Biochemist: The target is a bacterial FMN reductase: MKILAFAGSNSKTSINKQLLNYTLNQIENAEIDLVDINDFEMPIYSIDRQLENGFPQEAHDFHQKIQAADGLVISLAEHNGNFSVALKNILDWVSRIDMPYLKDKKLLLLSTSPGAYGGGNVMEVATKYFGMFASGEVVASATFPSFNDNFQNNEIVNEELKNKVLTQVNTFQKALAAVEV

The starting minibinder is: DLDLGDGDSAADDEGLSDDQKAVLATPREMVQEDQAALDAGIELSPEDKKSARRIKARFKEAKAAFKREN

Here is the predicted structure of the unmutated complex.
Amino acid sequence: MKILAFAGSNSKTSINKQLLNYTLNQIENAEIDLVDINDFEMPIYSIDRQLENGFPQEAHDFHQKIQAADGLVISLAEHNGNFSVALKNILDWVSRIDMPYLKDKKLLLLSTSPGAYGGGNVMEVATKYFGMFASGEVVASATFPSFNDNFQNNEIVNEELKNKVLTQVNTFQKALAAVEV
Amino acid sequence: DLDLGDGDSAADDEGLSDDQKAVLATPREMVQEDQAALDAGIELSPEDKKSARRIKARFKEAKAAFKREN
Repeated sequence: MKILAFAGSNSKTSINKQLLNYTLNQIENAEIDLVDINDFEMPIYSIDRQLENGFPQEAHDFHQKIQAADGLVISLAEHNGNFSVALKNILDWVSRIDMPYLKDKKLLLLSTSPGAYGGGNVMEVATKYFGMFASGEVVASATFPSFNDNFQNNEIVNEELKNKVLTQVNTFQKALAAVEV
Repeated sequence: DLDLGDGDSAADDEGLSDDQKAVLATPREMVQEDQAALDAGIELSPEDKKSARRIKARFKEAKAAFKREN
């Protein structure tokens, strides 16, 4: 089983990257392709740019990584209630290569923030977009509130939140194992 | 030559739910954008033609699947 994993932020110090790394360490028996979306910088999408300049190679590369994966693990940054601009732009370019581009893919969605809502707004947006418009199967999801209080020294220190995350990881792994060969 | 056709009309969405119509709206607009470029005489690259064919095919598959569900 192959997993494509990334944080939905281009910040090198992203708390969503820290939560993602912890979560990936809980996954067994899978090949993990962990990418940094900073490696996929591309012009802001427009049809005019597409027609004049073609598709950025980075958009093709990202699309190929999606297609090669059986599942995705994404830890989403929330910027003004939505995806980060960096992630959204990648998704817009990829949607022109292939739409729906998540067909037959199982998804685990995570989001965290310093605040009590833990990325709840971007989680709602992403669940609808990935599940409904991009045709992915969001099989597990968890928001992670108050990151600085609940995540210390690469560990989840709140037992209830730890169990929440581990339960969703287990659900995701079971969904991947159920894929027919 | 690429021909995306004109058989894609919102009137053909009769019987689809509001969610199903919402899912089809984006790929329908993409097909229309590609056709507008062709109508304006813009030569599509091989990559643009591949994108257009794939989006149109997947749009038609999704619409047919939704109609079977209903």

Structural biologist: All the structures and binding effects are computed, not measured, and may be mistaken.

Biochemist: Can I order the binder with V23M and M30I without worrying about losing binding?

Structural biologist: No, predicted binding drops. Originally, V23 rests against target M132, and M30 against target S95 and R96. The new design has no reliable bound model, so I can't blame either replacement alone.

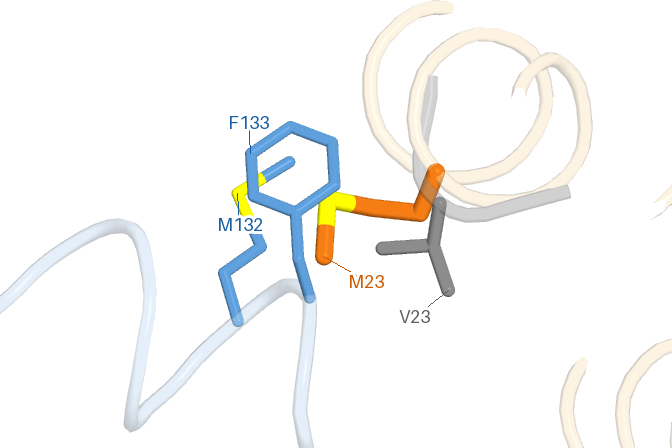
V23M laid onto the earlier design's pose, with the old side chain gray, the new one orange, and target M132 and F133 blue. The close-ups each come from a single predicted structure, whose polar contacts are dashed; the discussion ignores those that don't recur across predictions.

Biochemist: Relative to the start, would A37M with D48S raise or lower binding?

Structural biologist: Lower it, the prediction says. A37 only grazes target L51, while D48 lies against it and hydrogen-bonds to target Q50. Serine may be too short for that, but the new binding arrangement is uncertain.

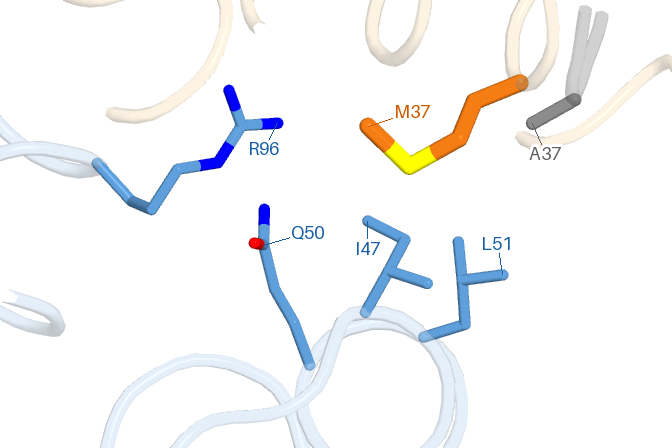
A37M with target I47, Q50, L51 and R96.

Biochemist: Does R58Y weaken binding?

Structural biologist: No, it greatly strengthens predicted binding, giving the best design so far. Arginine forms a salt bridge with target D98 and a hydrogen bond to the P100 backbone. Tyrosine instead lies against target M99 and P100, and binder T26 and M30 also reach M99. This nonpolar patch may prefer a ring to a long, positive side chain.

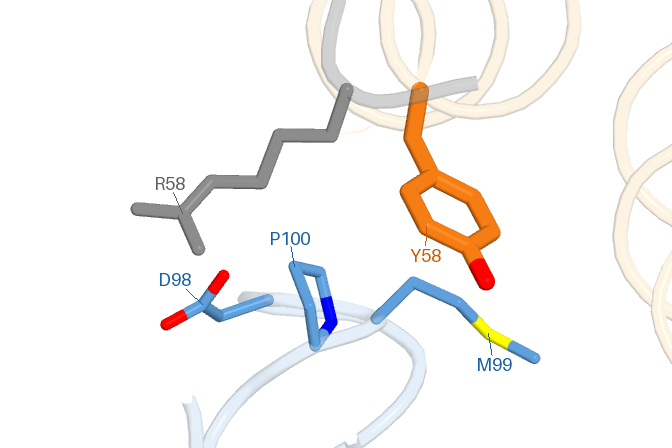
R58Y with target D98, M99 and P100.

Biochemist: Can I add P27L and F59L without losing binding?

Structural biologist: Yes, binding is expected to improve, and both carry forward. Leucine 27 settles against target M99, which proline hardly reaches, and binder D19 gains a salt bridge to target K128. Position 59 has no steady contact either way, so L27 seems the likelier contributor, though neither is tested alone.

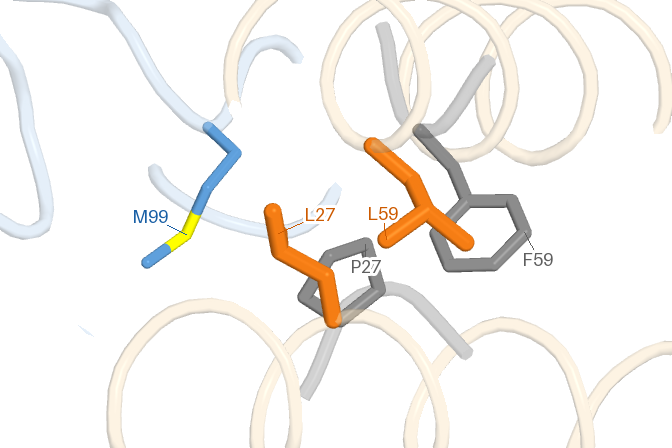
P27L and F59L with target M99.

Biochemist: Would M30E with E33L raise or lower binding?

Structural biologist: Lower it, by prediction. L33 still touches target I47 but loses the salt bridge to target R96. E30 forms its own bridge to R96, which apparently doesn't compensate, perhaps because it puts a charge beside the target's nonpolar M99.

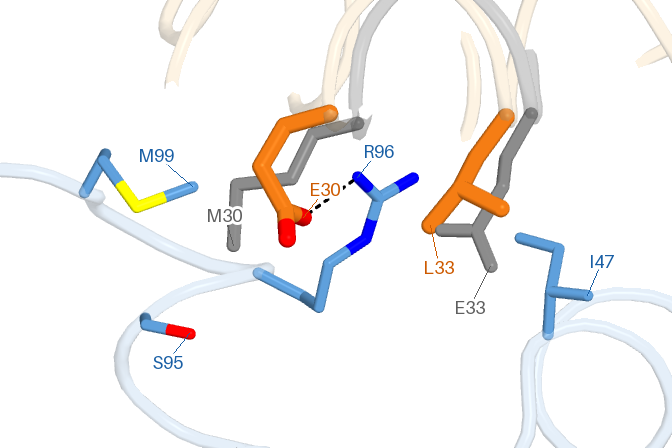
M30E and E33L with target I47, S95, R96 and M99.

Biochemist: Do M30Y and I55T weaken binding?

Structural biologist: No, computed binding looks unaffected, and neither is kept. Y30 retains methionine's contacts with target R96 and M99 and adds a hydrogen bond to S95, while T55 loses isoleucine's contact with R96. Gain and loss may cancel.

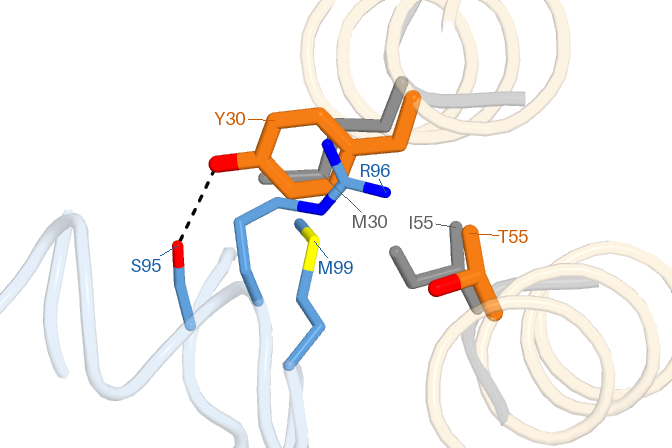
M30Y and I55T with target S95, R96 and M99.

Biochemist: Can I order Y58D without sacrificing binding?

Structural biologist: Yes, predicted binding holds steady, though Y58 stays. Aspartate gives up tyrosine's hydrogen bonds to target S135 and the F133 backbone, and sits near the like-charged D98. Yet it still touches target P100 and hydrogen-bonds to the M99 backbone. So the earlier gain may owe more to removing arginine than to adding a ring.

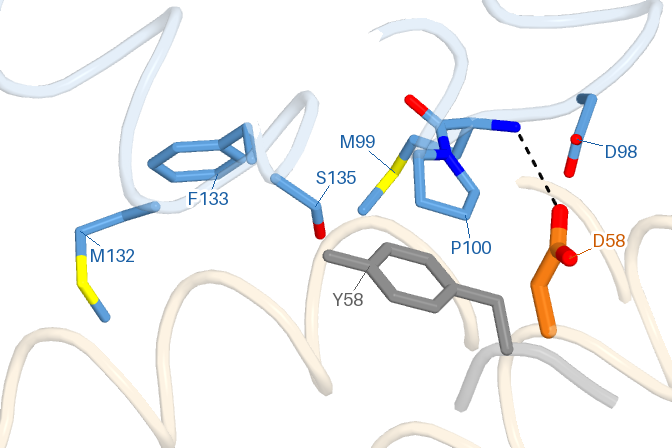
Y58D with target D98, M99, P100, F133 and S135.

Biochemist: Relative to the best design so far, would V23T with E47D raise or lower binding?

Structural biologist: Neither, according to the prediction, so they aren't adopted. Threonine is shaped like valine and keeps its contacts with target M132 and F133. The shorter D47 still meets target F55 but loses the hydrogen bond to H60.

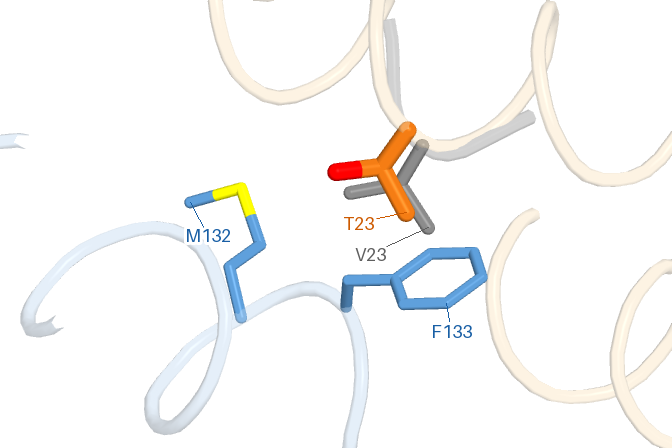
V23T with target M132 and F133.

Biochemist: Do V23I and S51E weaken binding?

Structural biologist: Yes, predicted binding falls sharply, and no dependable pose emerges. V23 sits against target M132 and F133, while S51 touches target F55 and hydrogen-bonds to the R96 backbone. Glutamate may not fit serine's space, though the larger isoleucine could also contribute.

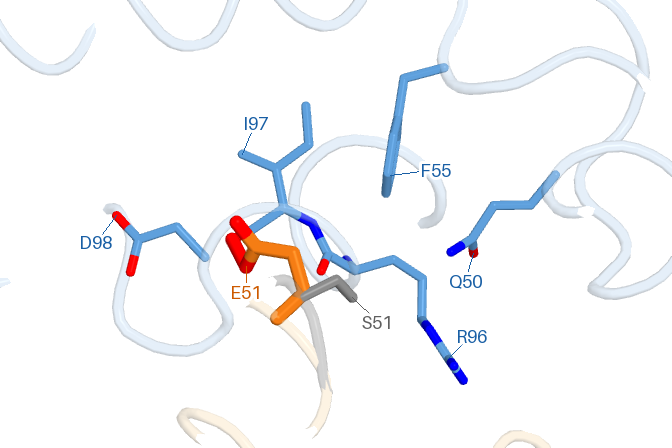
S51E with target Q50, F55, R96, I97 and D98.

Biochemist: Can I order E33R with D34T and keep binding?

Structural biologist: No, a large drop is expected. Both original acids form salt bridges with target R96, and both bridges disappear. R33 only brushes target I47, and its positive charge probably suits the area around R96 poorly.

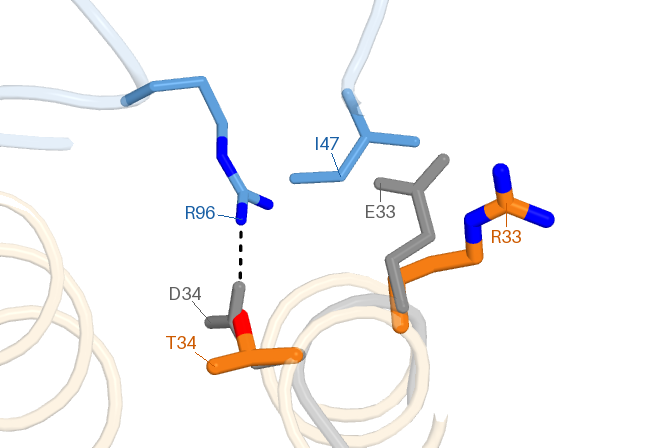
E33R and D34T with target I47 and R96.

Biochemist: Would D34Y with A65K raise or lower binding?

Structural biologist: Raise it, as modelled, making this the best design so far. Y34 trades the salt bridge to target R96 for packing against I47 and a hydrogen bond to Q50, using both its nonpolar and polar character. Position 65 has no steady contact before or after, so I suspect the tyrosine, but the replacements aren't separated.

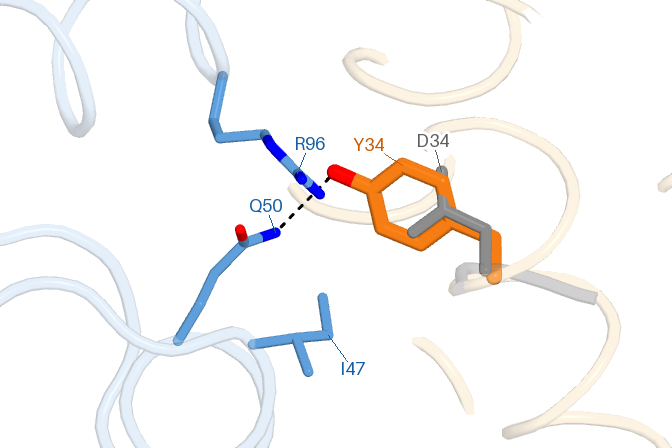
D34Y with target I47, Q50 and R96.

Biochemist: Do E33M and E61Y weaken binding?

Structural biologist: Yes, they are predicted to. M33 keeps contact with target I47 but cannot form a salt bridge with R96, and binder Y34 slips off I47. Position 61 loses only a glancing contact with target K103, so the missing acid at 33 is the likelier cause.

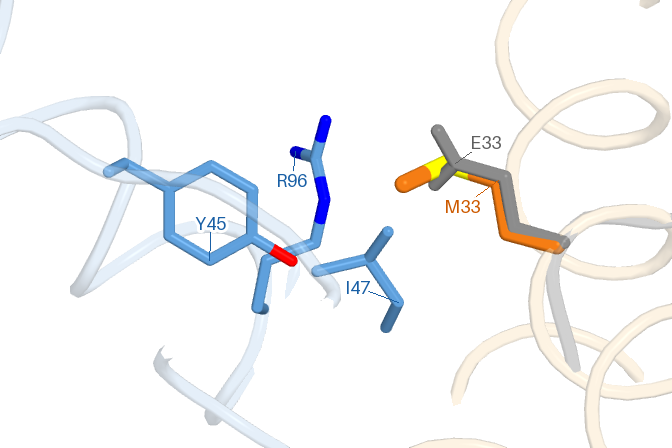
E33M with target Y45, I47 and R96.

Biochemist: Can I order V23I with E47F without worrying about binding?

Structural biologist: No, computed binding drops steeply. I23 still meets target M132 and F133. F47 lies against target F55 and H60 without glutamate's hydrogen bond, and binder Y58 loses its bond to the F133 backbone. That hardly explains so large a fall, though both designs containing V23I fare badly.

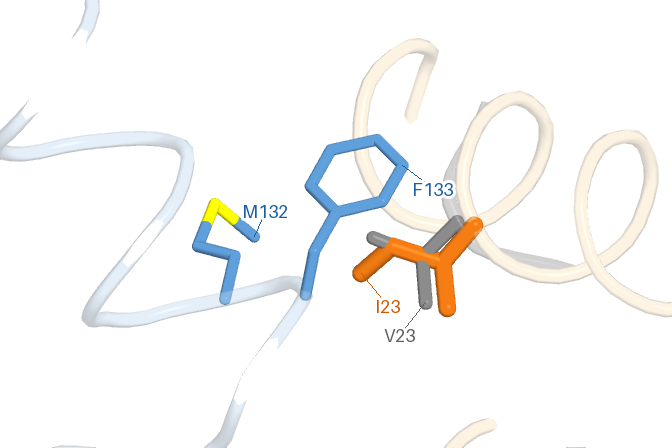
V23I with target M132 and F133.

Biochemist: Would D19S with L44M raise or lower binding?

Structural biologist: Neither; expected binding is about unchanged, and they are set aside. S19 keeps contact with target M132 but loses the salt bridge to K128, suggesting that bridge is dispensable. Binder loop position 44 only skims target L51 with either side chain.

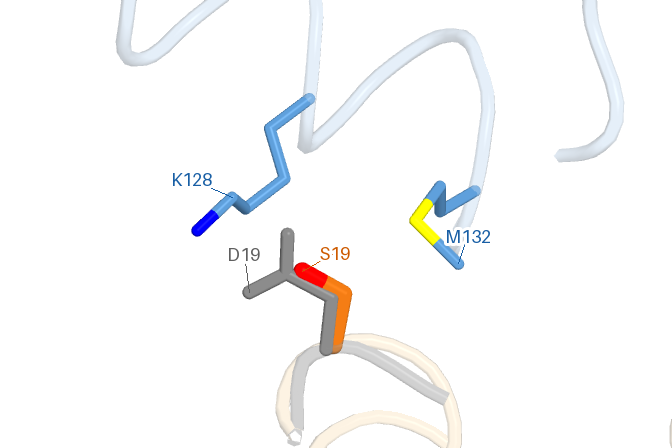
D19S with target K128 and M132.

Biochemist: Do E47H and Y58H weaken binding?

Structural biologist: No, modelled binding looks similar, and the best design so far stands. H47 stays against target F55 without the hydrogen bond to H60. H58, another polar ring, reproduces tyrosine's packing with target M99 and P100 and its bond to the F133 backbone.

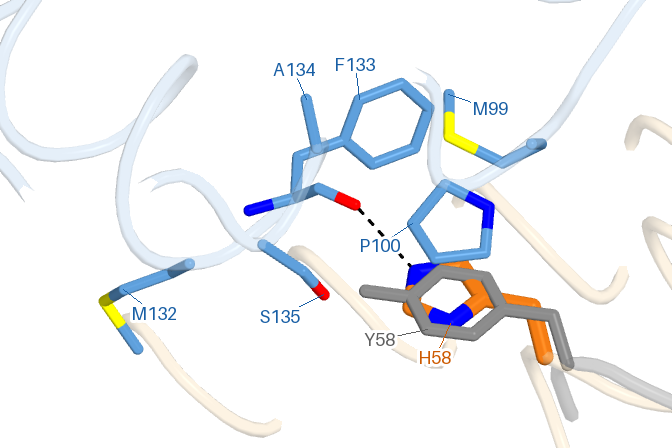
Y58H with target M99, P100, F133 and S135.

Biochemist: Can I order E47M with R54E without losing binding?

Structural biologist: Yes, binding is predicted to hold, though neither carries forward. M47 keeps the contact with target F55 but not the bond to H60, and E54 loses arginine's salt bridge to target D98. Neither polar link appears essential.

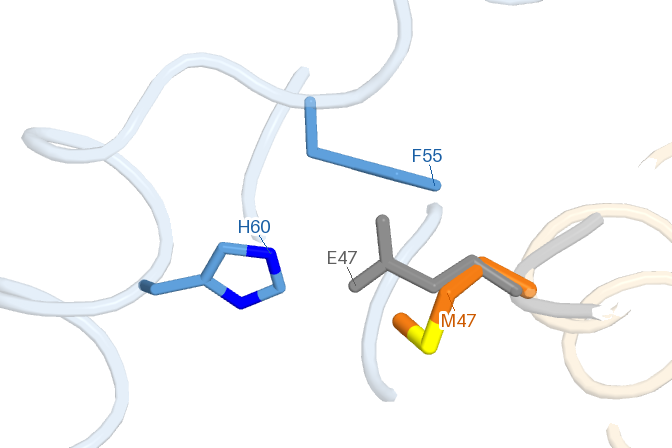
E47M with target F55 and H60.

Biochemist: Would D19E with E33L raise or lower binding?

Structural biologist: Lower it, going by the prediction. E19 preserves aspartate's contacts with target K128 and M132. L33, however, loses both target I47 and the bridge to R96, and binder Y34 also leaves I47. This again points to glutamate 33.

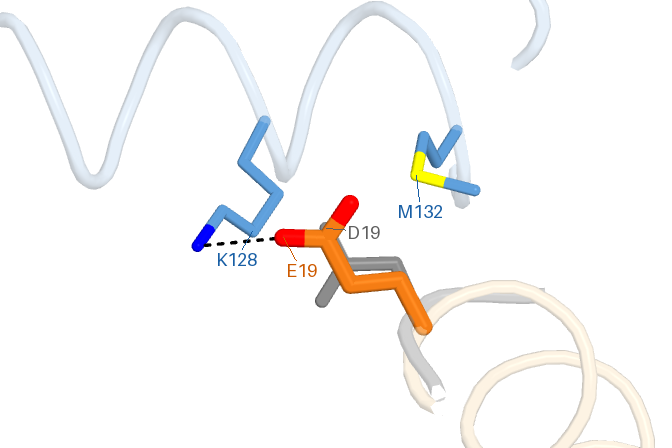
D19E with target K128 and M132.

Biochemist: Does Y34W weaken binding?

Structural biologist: Yes, predicted binding is far weaker. Tryptophan loses tyrosine's packing against target I47 and its hydrogen bond to Q50, and binder D48 comes away from target L51. The larger ring, lacking the hydroxyl, apparently cannot occupy the same spot.

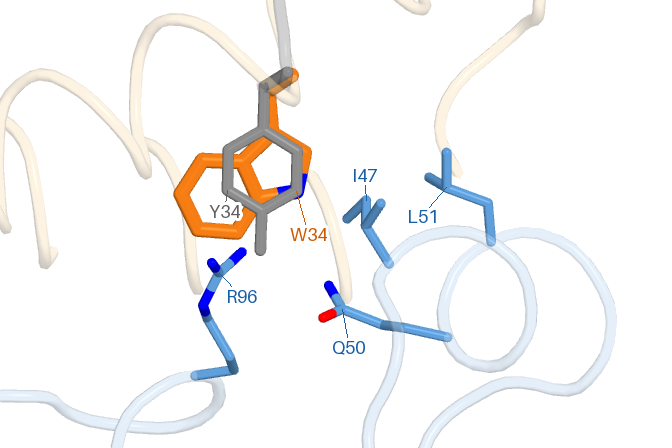
Y34W with target I47, Q50, L51 and R96.

Biochemist: Which design ranks best overall?

Structural biologist: The one carrying P27L, D34Y, R58Y, F59L and A65K. Its predicted binding is far better than the start's, and its interface is modelled with confidence.

Its sequence is: DLDLGDGDSAADDEGLSDDQKAVLATLREMVQEYQAALDAGIELSPEDKKSARRIKAYLKEAKAKFKREN

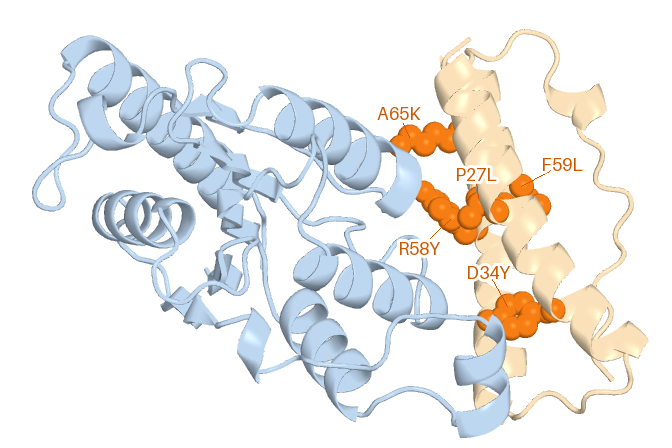
The final complex, with the target pale blue, the binder pale orange, and side chains that differ from the start as orange spheres.

Biochemist: What does this target want from a binder?

Structural biologist: On the binder's first helix, the predictions favor largely nonpolar packing from V23, T26, L27 and M30 across target M132, F133 and M99. They also favor glutamate at 33, paired with target R96, and tyrosine at 34, reaching target I47 and Q50.

On the second helix, they favor keeping D48 beside target Q50 and L51, and a small serine at 51 beside the R96 backbone. Tyrosine suits position 58 against target M99 and P100, with histidine or aspartate tolerated. The charges at binder positions 19, 47 and 54 appear negotiable.

The predictions argue against arginine at 58, tryptophan at 34 and, across several paired replacements, losing the acid at 33. V23I, S51E and E47F also deserve caution, as do V23M with M30I and A37M with D48S, although their individual effects remain unresolved.